An arginine sits on a strand of the target, a DUF3168 domain-containing protein from Enterococcaceae, in a site it shares with a tryptophan, a leucine and several acidic side chains. The binder that covers this site is a nanobody.

Target sequence: MKDKLSEVYDSLIRNEYISSTTKITESDEYRIKFYEYPSTGDKAGPMITIRPLKAQNDAYHGSDKELSIQFWYQIDVEGTYRTTIKQIQSEIKKEMKKMGFAQSDGGLDEYFSDTKRYVDARRYTGNTTIYDTEY

Starting nanobody: QVQLVQSGGGLVQAGGSLRLSCAASVRISRSVYMGWYRQAPGKQRELVADIIASGSAFYADSGKGRFTISRDNAKNTVYLQMNRLKPEDTAVYYCHAYDILLKKDLAWGQGTQVTVSS

Backbone model:
Amino acid sequence: MKDKLSEVYDSLIRNEYISSTTKITESDEYRIKFYEYPSTGDKAGPMITIRPLKAQNDAYHGSDKELSIQFWYQIDVEGTYRTTIKQIQSEIKKEMKKMGFAQSDGGLDEYFSDTKRYVDARRYTGNTTIYDTEY
Amino acid sequence: QVQLVQSGGGLVQAGGSLRLSCAASVRISRSVYMGWYRQAPGKQRELVADIIASGSAFYADSGKGRFTISRDNAKNTVYLQMNRLKPEDTAVYYCHAYDILLKKDLAWGQGTQVTVSS
């Protein structure tokens, strides 16, 4: 059973531009991580971190109710080439829109001299409906 | 290590206002989001608002239009002005710092009770 965070991940890697720019050389893995990016992780290309901003409430109530669950994600794109980072986030925005998310305030678009990398961080908010169809 | 010291909070009647403060023990880099989460009894902790050094802020829908977050970078302090308070705002409020470059939580404040009576 797949949770929403995994659905976001899968949507991103199905996007050809996102997957090709974040694929780790000679690996089945991508530079796309949840919550934090490990200090020991691959940094040879663009890095994506997906961080939930809202704990998922248990919305299960009973078999015949329509439930709406809010999701808030911060998705950070970091790397050495500004135009690549911006294009990756543009593609992320397209994928998030397909999933019913809209970009919200609270982002960051900065260059950090300590790391010599650009960060384009955006926040996405959306609602989804779940049904408990148990009869 | 970063320590976050909260002040403010308390008991207020519905419709009233409170201002929460959170001071960091060290200078906070411009890569750090500072803000507030809250937790009501029996519920999970939820983001209320946060702000980055550039002044970009995010507000949860529950407080949008009533809450204002601000940041004094010289004092390493963040403030949450809460207006038109409702009983539903009753919770323990926790200051929080997250470093987007380190990609990890830096600290949580000790928590302060906000109680809004009807």

Residues are numbered sequentially along each chain, not by an antibody scheme. All structures and binding changes here are computational predictions rather than laboratory observations. Each design is made from the best one so far, called the reference.

## Design 1: Lys104

Problem: The binder's Lys104, in CDR3, only grazes the target's Glu36. Does predicted binding rise after changing Lys104 to His?

Solution: No, it stays about flat, and the starting nanobody remains the reference. Histidine rests against Glu36, but the closer contact appears to add little.

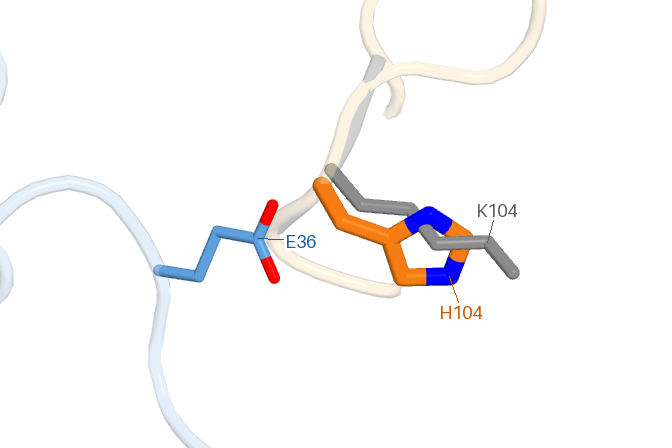
Lys104 to His, with the old side chain in gray, the new one in orange and the target's Glu36 in blue. These views use one predicted model apiece and draw its polar contacts as dashes; some don't hold up in repeat predictions, and the text doesn't count them.

## Design 2: Ile52

Problem: In CDR2, Ile52 leans on the target's Leu108. Where does the Ile52 to Leu variant stand in predicted binding?

Solution: Ahead of the reference, so Leu52 is carried forward. It touches the same Leu108. Both side chains are hydrophobic and equal in size, so moving the branch away from the backbone probably improves the fit.

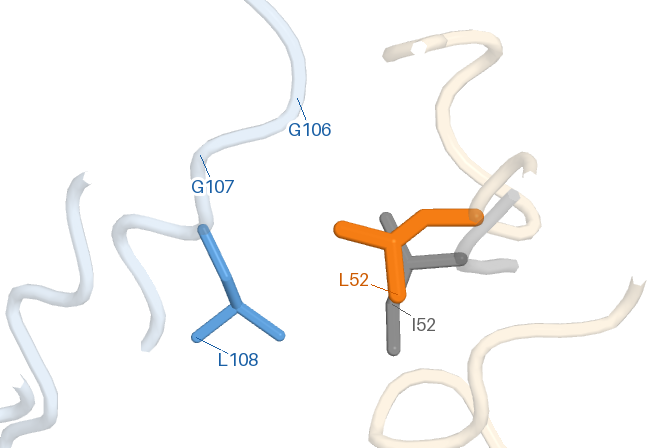
Ile52 to Leu, beside the target's Gly106, Gly107 and Leu108.

## Design 3: Lys103

Problem: Lys103 in CDR3 forms salt bridges with the target's Asp76 and Glu78 and touches its Glu36 and Thr49. Does binding get worse or better with Lys103 to Arg?

Solution: Far worse, the prediction says, and lysine stays. Arginine keeps the Glu78 bridge, hydrogen-bonds to Thr49 and reaches the target's Tyr37, but loses Asp76. Its broad, flat tip may suit this acidic spot less well than lysine's compact one, despite the equal charge.

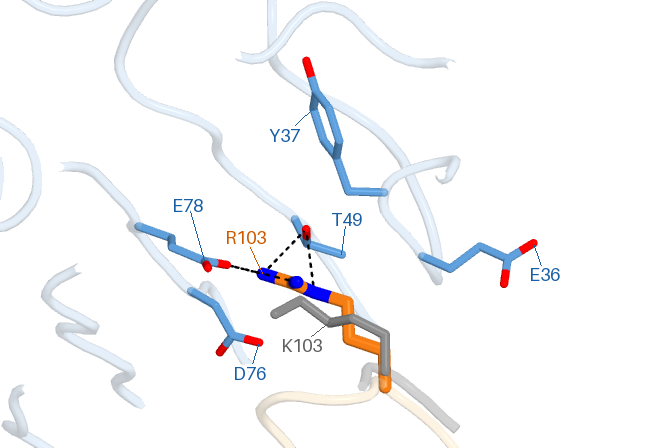
Lys103 to Arg, among the target's Glu36, Tyr37, Thr49, Asp76 and Glu78.

## Design 4: Ser31 and Asp50

Problem: Ser31 in CDR1 touches the target's Phe112, and Asp50 in CDR2 forms a salt bridge with the target's Arg123. Which way does affinity move with Ser31 to Val plus Asp50 to Trp?

Solution: Predicted affinity moves sharply downward, and neither substitution is kept. The nanobody cannot be placed reliably on the target. Replacing a salt bridge with a bulky ring is a plausible cause, but valine's share is unknown.

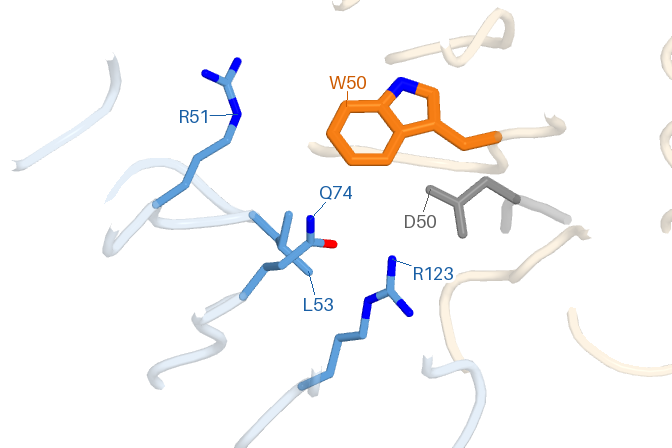
Asp50 to Trp, with the target's Arg51, Leu53, Gln74 and Arg123.

## Design 5: Tyr33

Problem: Tyr33 in CDR1 lies against the target's Gln74 and Arg123 and hydrogen-bonds to its Gly106 backbone. If you try Tyr33 to Gln, what do you anticipate?

Solution: A decline in computed binding, so the reference holds. Glutamine hydrogen-bonds to the target's Arg51 and Gln74, while CDR2 loses hydrogen bonds to the target's Gly106 and Gly107. The new polar contacts apparently cannot replace an aromatic ring.

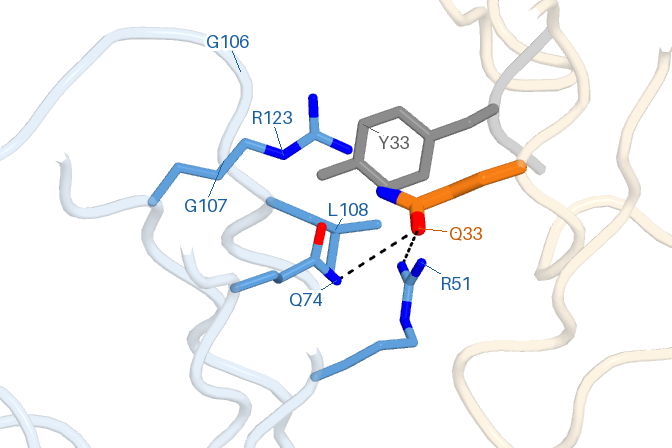
Tyr33 to Gln, near the target's Arg51, Gln74, Gly106 and Arg123.

## Design 6: Ala57

Problem: The backbone of Ala57, in CDR2, hydrogen-bonds to that of the target's Gly106. Does Ala57 to Val make the nanobody less effective at binding?

Solution: Yes, it is predicted to be less effective, and alanine stays. Valine has no lasting target contact, and its neighbors Ser56 and Phe58 lose contacts too, although the framework gains some. Branching next to the backbone may disturb how this stretch meets the target's loop.

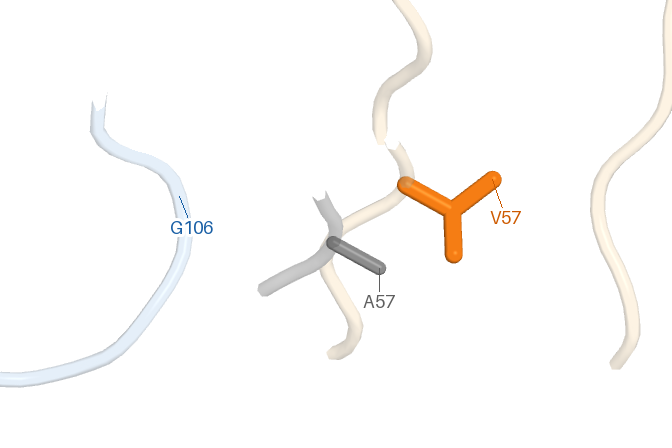
Ala57 to Val, next to the target's Gly106.

## Design 7: Phe58

Problem: Phe58 in CDR2 nestles among the target's Trp72, Ser104, Asp105, Arg123 and Thr125. Can you determine whether binding rises after Phe58 to Trp?

Solution: Yes, predicted binding rises, and Trp58 joins the reference. It contacts the target's Trp72, Asp105, Gly106 and Arg123 and hydrogen-bonds to the backbone of that aspartate. A larger ring with a hydrogen-bond donor probably suits this junction of strands and loop. Other contacts shift too: Ser56 and Ala57 lose their hydrogen bonds to the loop, and the binder's Tyr37 replaces its Tyr98 in hydrogen-bonding to the target's Arg51.

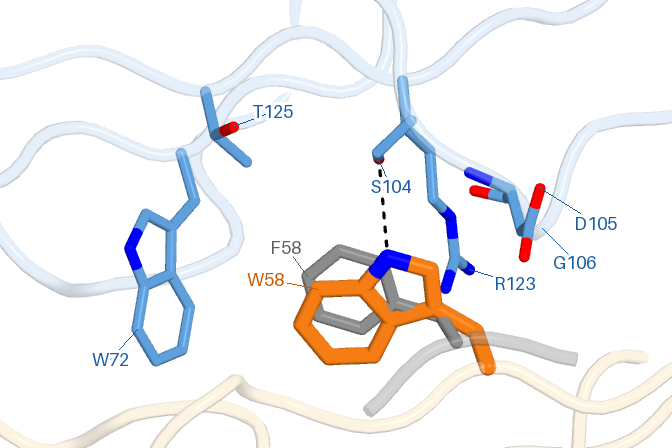
Phe58 to Trp, among the target's Trp72, Ser104, Asp105, Gly106, Arg123 and Thr125.

## Design 8: Leu52

Problem: The binder's Leu52 rests on the target's Leu108. Where does Leu52 to Thr stand relative to the reference?

Solution: Behind it in modelled binding, so leucine remains. Threonine loses Leu108 and only brushes the target's Gly107. It is probably too short and polar for this hydrophobic contact, and like isoleucine it branches close to the backbone.

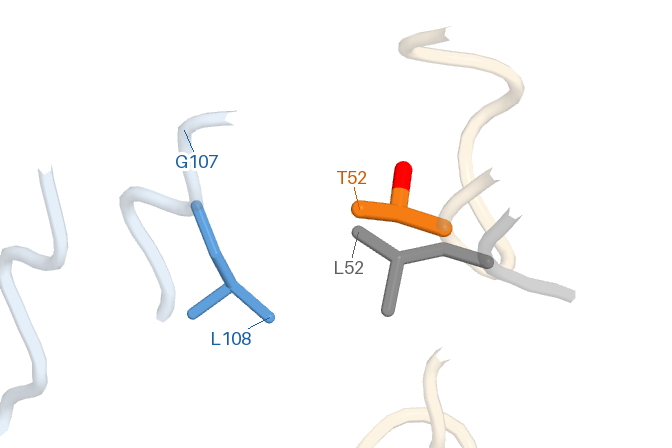
Leu52 to Thr, beside the target's Gly107 and Leu108.

## Design 9: Tyr33 and Lys104

Problem: The binder's Tyr33 hydrogen-bonds to the target's Gly106 backbone, and its Lys104 now lies against the target's Glu36. Does binding get worse or better with Tyr33 to Phe plus Lys104 to His?

Solution: Better, according to the prediction, and both are carried forward. Phenylalanine gives up the hydrogen bond and settles against the target's Gln74, Leu108 and Arg123, while histidine stays on Glu36. Since His104 alone makes little difference in design 1, Phe33 is the likelier contributor, perhaps because the ring seats better without its hydroxyl.

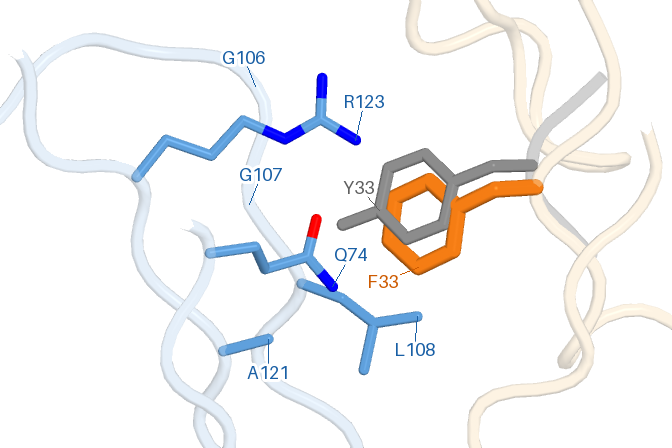
Tyr33 to Phe, with the target's Gln74, Gly106, Leu108 and Arg123.

## Design 10: Arg30 and Phe33

Problem: Arg30 in CDR1 forms a salt bridge with the target's Glu110, hydrogen-bonds to its Tyr111 backbone and leans on its Phe112. Phe33 contacts the target's Gln74, Leu108 and Arg123. Which way does affinity move with Arg30 to Lys plus Phe33 to Leu?

Solution: Steeply downward in the prediction, so both are dropped. Lysine finds no stable partner, and leucine merely skims the target's Arg51, Gln74 and Arg123. Arginine's branched hydrogen-bonding tip and phenylalanine's flat face may both matter, but this design cannot separate them.

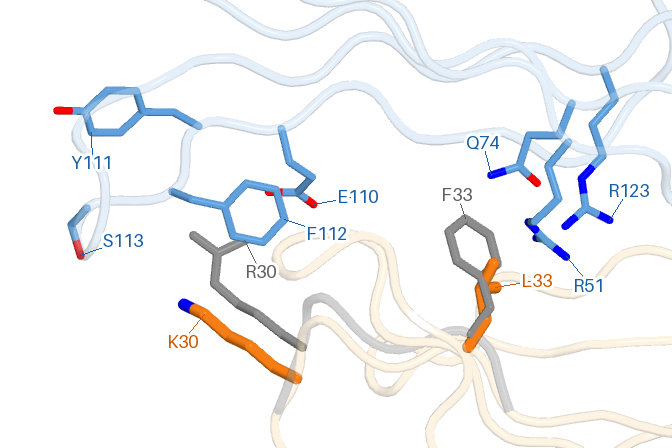
Arg30 to Lys and Phe33 to Leu, with the target's Arg51, Gln74, Glu110, Tyr111, Phe112 and Arg123.

## Design 11: Tyr98

Problem: Tyr98 in CDR3 lies against the target's Arg51. What outcome do you anticipate from Tyr98 to Ile?

Solution: A decline in predicted binding, and tyrosine is retained. Isoleucine still touches Arg51, so the contacts alone do not explain the result. An aromatic face may simply be a better partner for arginine's positive charge.

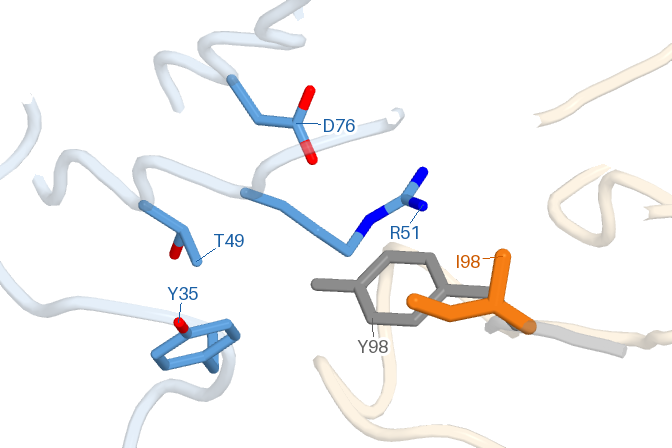
Tyr98 to Ile, near the target's Tyr35, Thr49, Arg51 and Asp76.

## Design 12: Trp58 and Lys103

Problem: Trp58 contacts the target's Trp72, Asp105, Gly106 and Arg123. Lys103 now touches the target's Tyr37 and Met47 and forms a salt bridge with its Glu78. Does Trp58 to Asn plus Lys103 to Asn render the binder less effective?

Solution: Yes, its computed binding is weaker, and the reference stands. Asn58 hydrogen-bonds to the Gly106 backbone but loses Trp72 and Arg123. Asn103 keeps a backbone hydrogen bond with the target's Tyr37 but loses the salt bridge. Either loss could account for the decline.

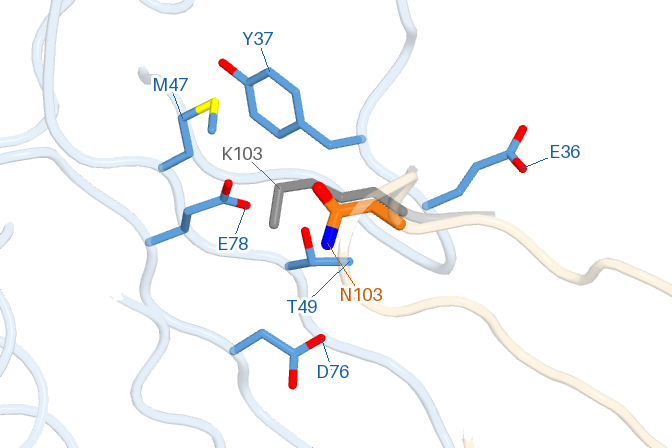
Lys103 to Asn, among the target's Glu36, Tyr37, Met47 and Glu78.

## Design 13: Asp50 and Asp105

Problem: The binder's Asp50 pairs with the target's Arg123, while the binder's own Asp105, in CDR3, sits near the like charge of the target's Glu36. Does binding rise after Asp50 to Asn plus Asp105 to Asn?

Solution: No, it is predicted to fall a long way, and both aspartates stay. Each asparagine makes only faint contact with its old neighbor. Losing the Arg123 salt bridge probably outweighs any relief of repulsion, though neither substitution is tested alone.

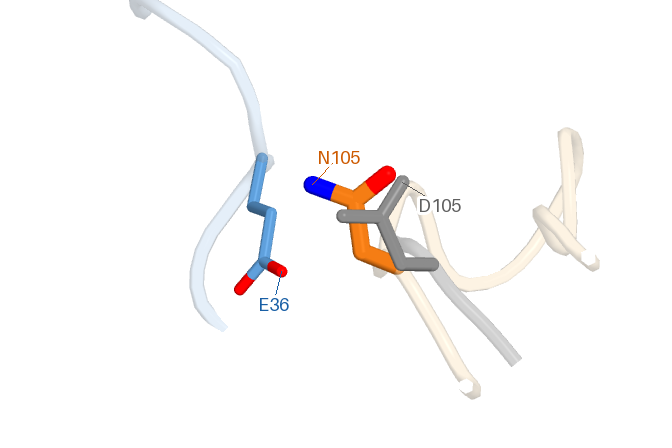
The binder's Asp105 to Asn, beside the target's Glu36.

## Design 14: Trp58

Problem: The binder's Trp58 spans the target's Trp72, Asp105, Gly106 and Arg123. Where does Trp58 to Arg stand in predicted binding?

Solution: Far behind the reference, which keeps tryptophan. Arginine still touches the target's Asp105 and Gly106, but loses Trp72 and the backbone hydrogen bond, and brings a positive charge close to Arg123. Repulsion likely compounds the loss of aromatic packing.

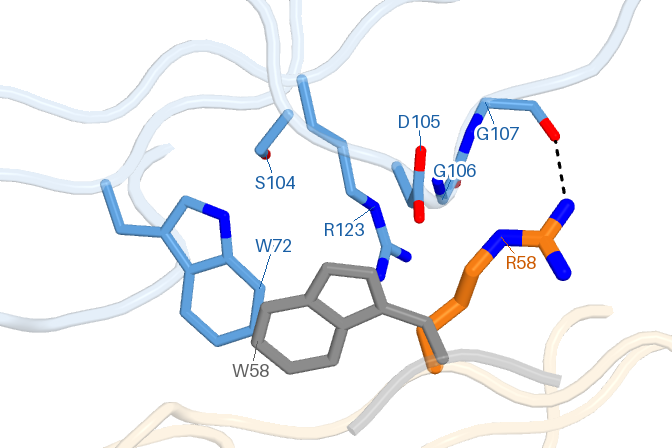
Trp58 to Arg, with the target's Trp72, Asp105, Gly106 and Arg123.

## Design 15: Ile100

Problem: Ile100 in CDR3 sits against the target's Asp76 and Val119. Does binding get worse or better with Ile100 to Lys?

Solution: Much worse, as modelled, and isoleucine stays. No dependable binding arrangement emerges, so there are no new contacts to inspect. Despite the nearby aspartate, this spot may be too enclosed and hydrophobic for a long, charged side chain.

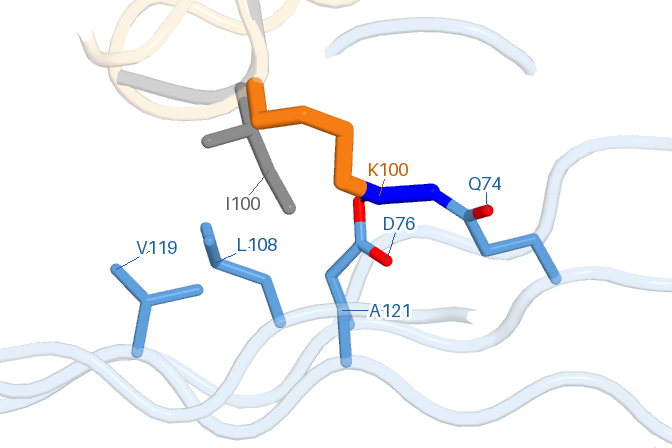
Ile100 to Lys, with the target's Gln74, Asp76, Leu108, Val119 and Ala121.

## What the target wants

The best overall is design 9, with far better predicted binding than the start and a confidently modelled interface. It carries Tyr33 to Phe, Ile52 to Leu, Phe58 to Trp and Lys104 to His.

Final nanobody: QVQLVQSGGGLVQAGGSLRLSCAASVRISRSVFMGWYRQAPGKQRELVADILASGSAWYADSGKGRFTISRDNAKNTVYLQMNRLKPEDTAVYYCHAYDILLKHDLAWGQGTQVTVSS

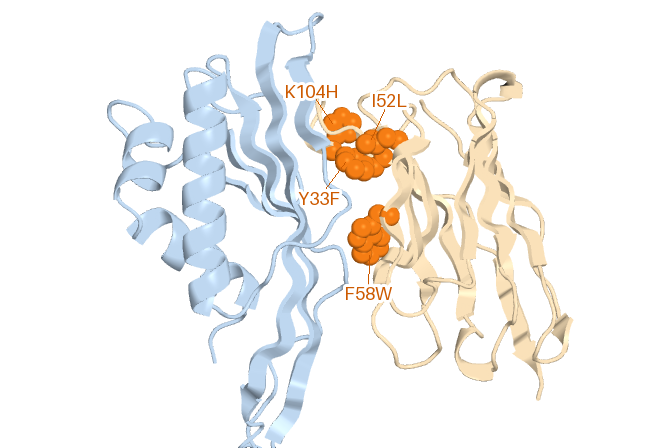
The final complex, with the target pale blue, the binder pale orange and the side chains that differ from the start as orange spheres.

The predictions favor a binder that surrounds the target's Arg123 with a negative charge at position 50 and aromatic rings at 33 and 58, preferably phenylalanine and tryptophan. They favor leucine at 52 against the target's Leu108, hydrophobic isoleucine at 100 against its Val119, tyrosine at 98 on its Arg51 and lysine at 103 by its Glu78. Alanine suits position 57, and Arg30 probably earns its place at the target's Glu110. Framework residues 37 and 44 to 47 extend the interface along the target's loop around Leu53, while position 104 accepts either lysine or histidine.

They disfavor positive charge at 58 or 100, valine at 57, the loss of aromatic rings and, probably, the removal of Asp50's charge. Even similar side chains are not interchangeable here: leucine for isoleucine at 52 improves predicted binding, whereas arginine for lysine at 103 greatly weakens it.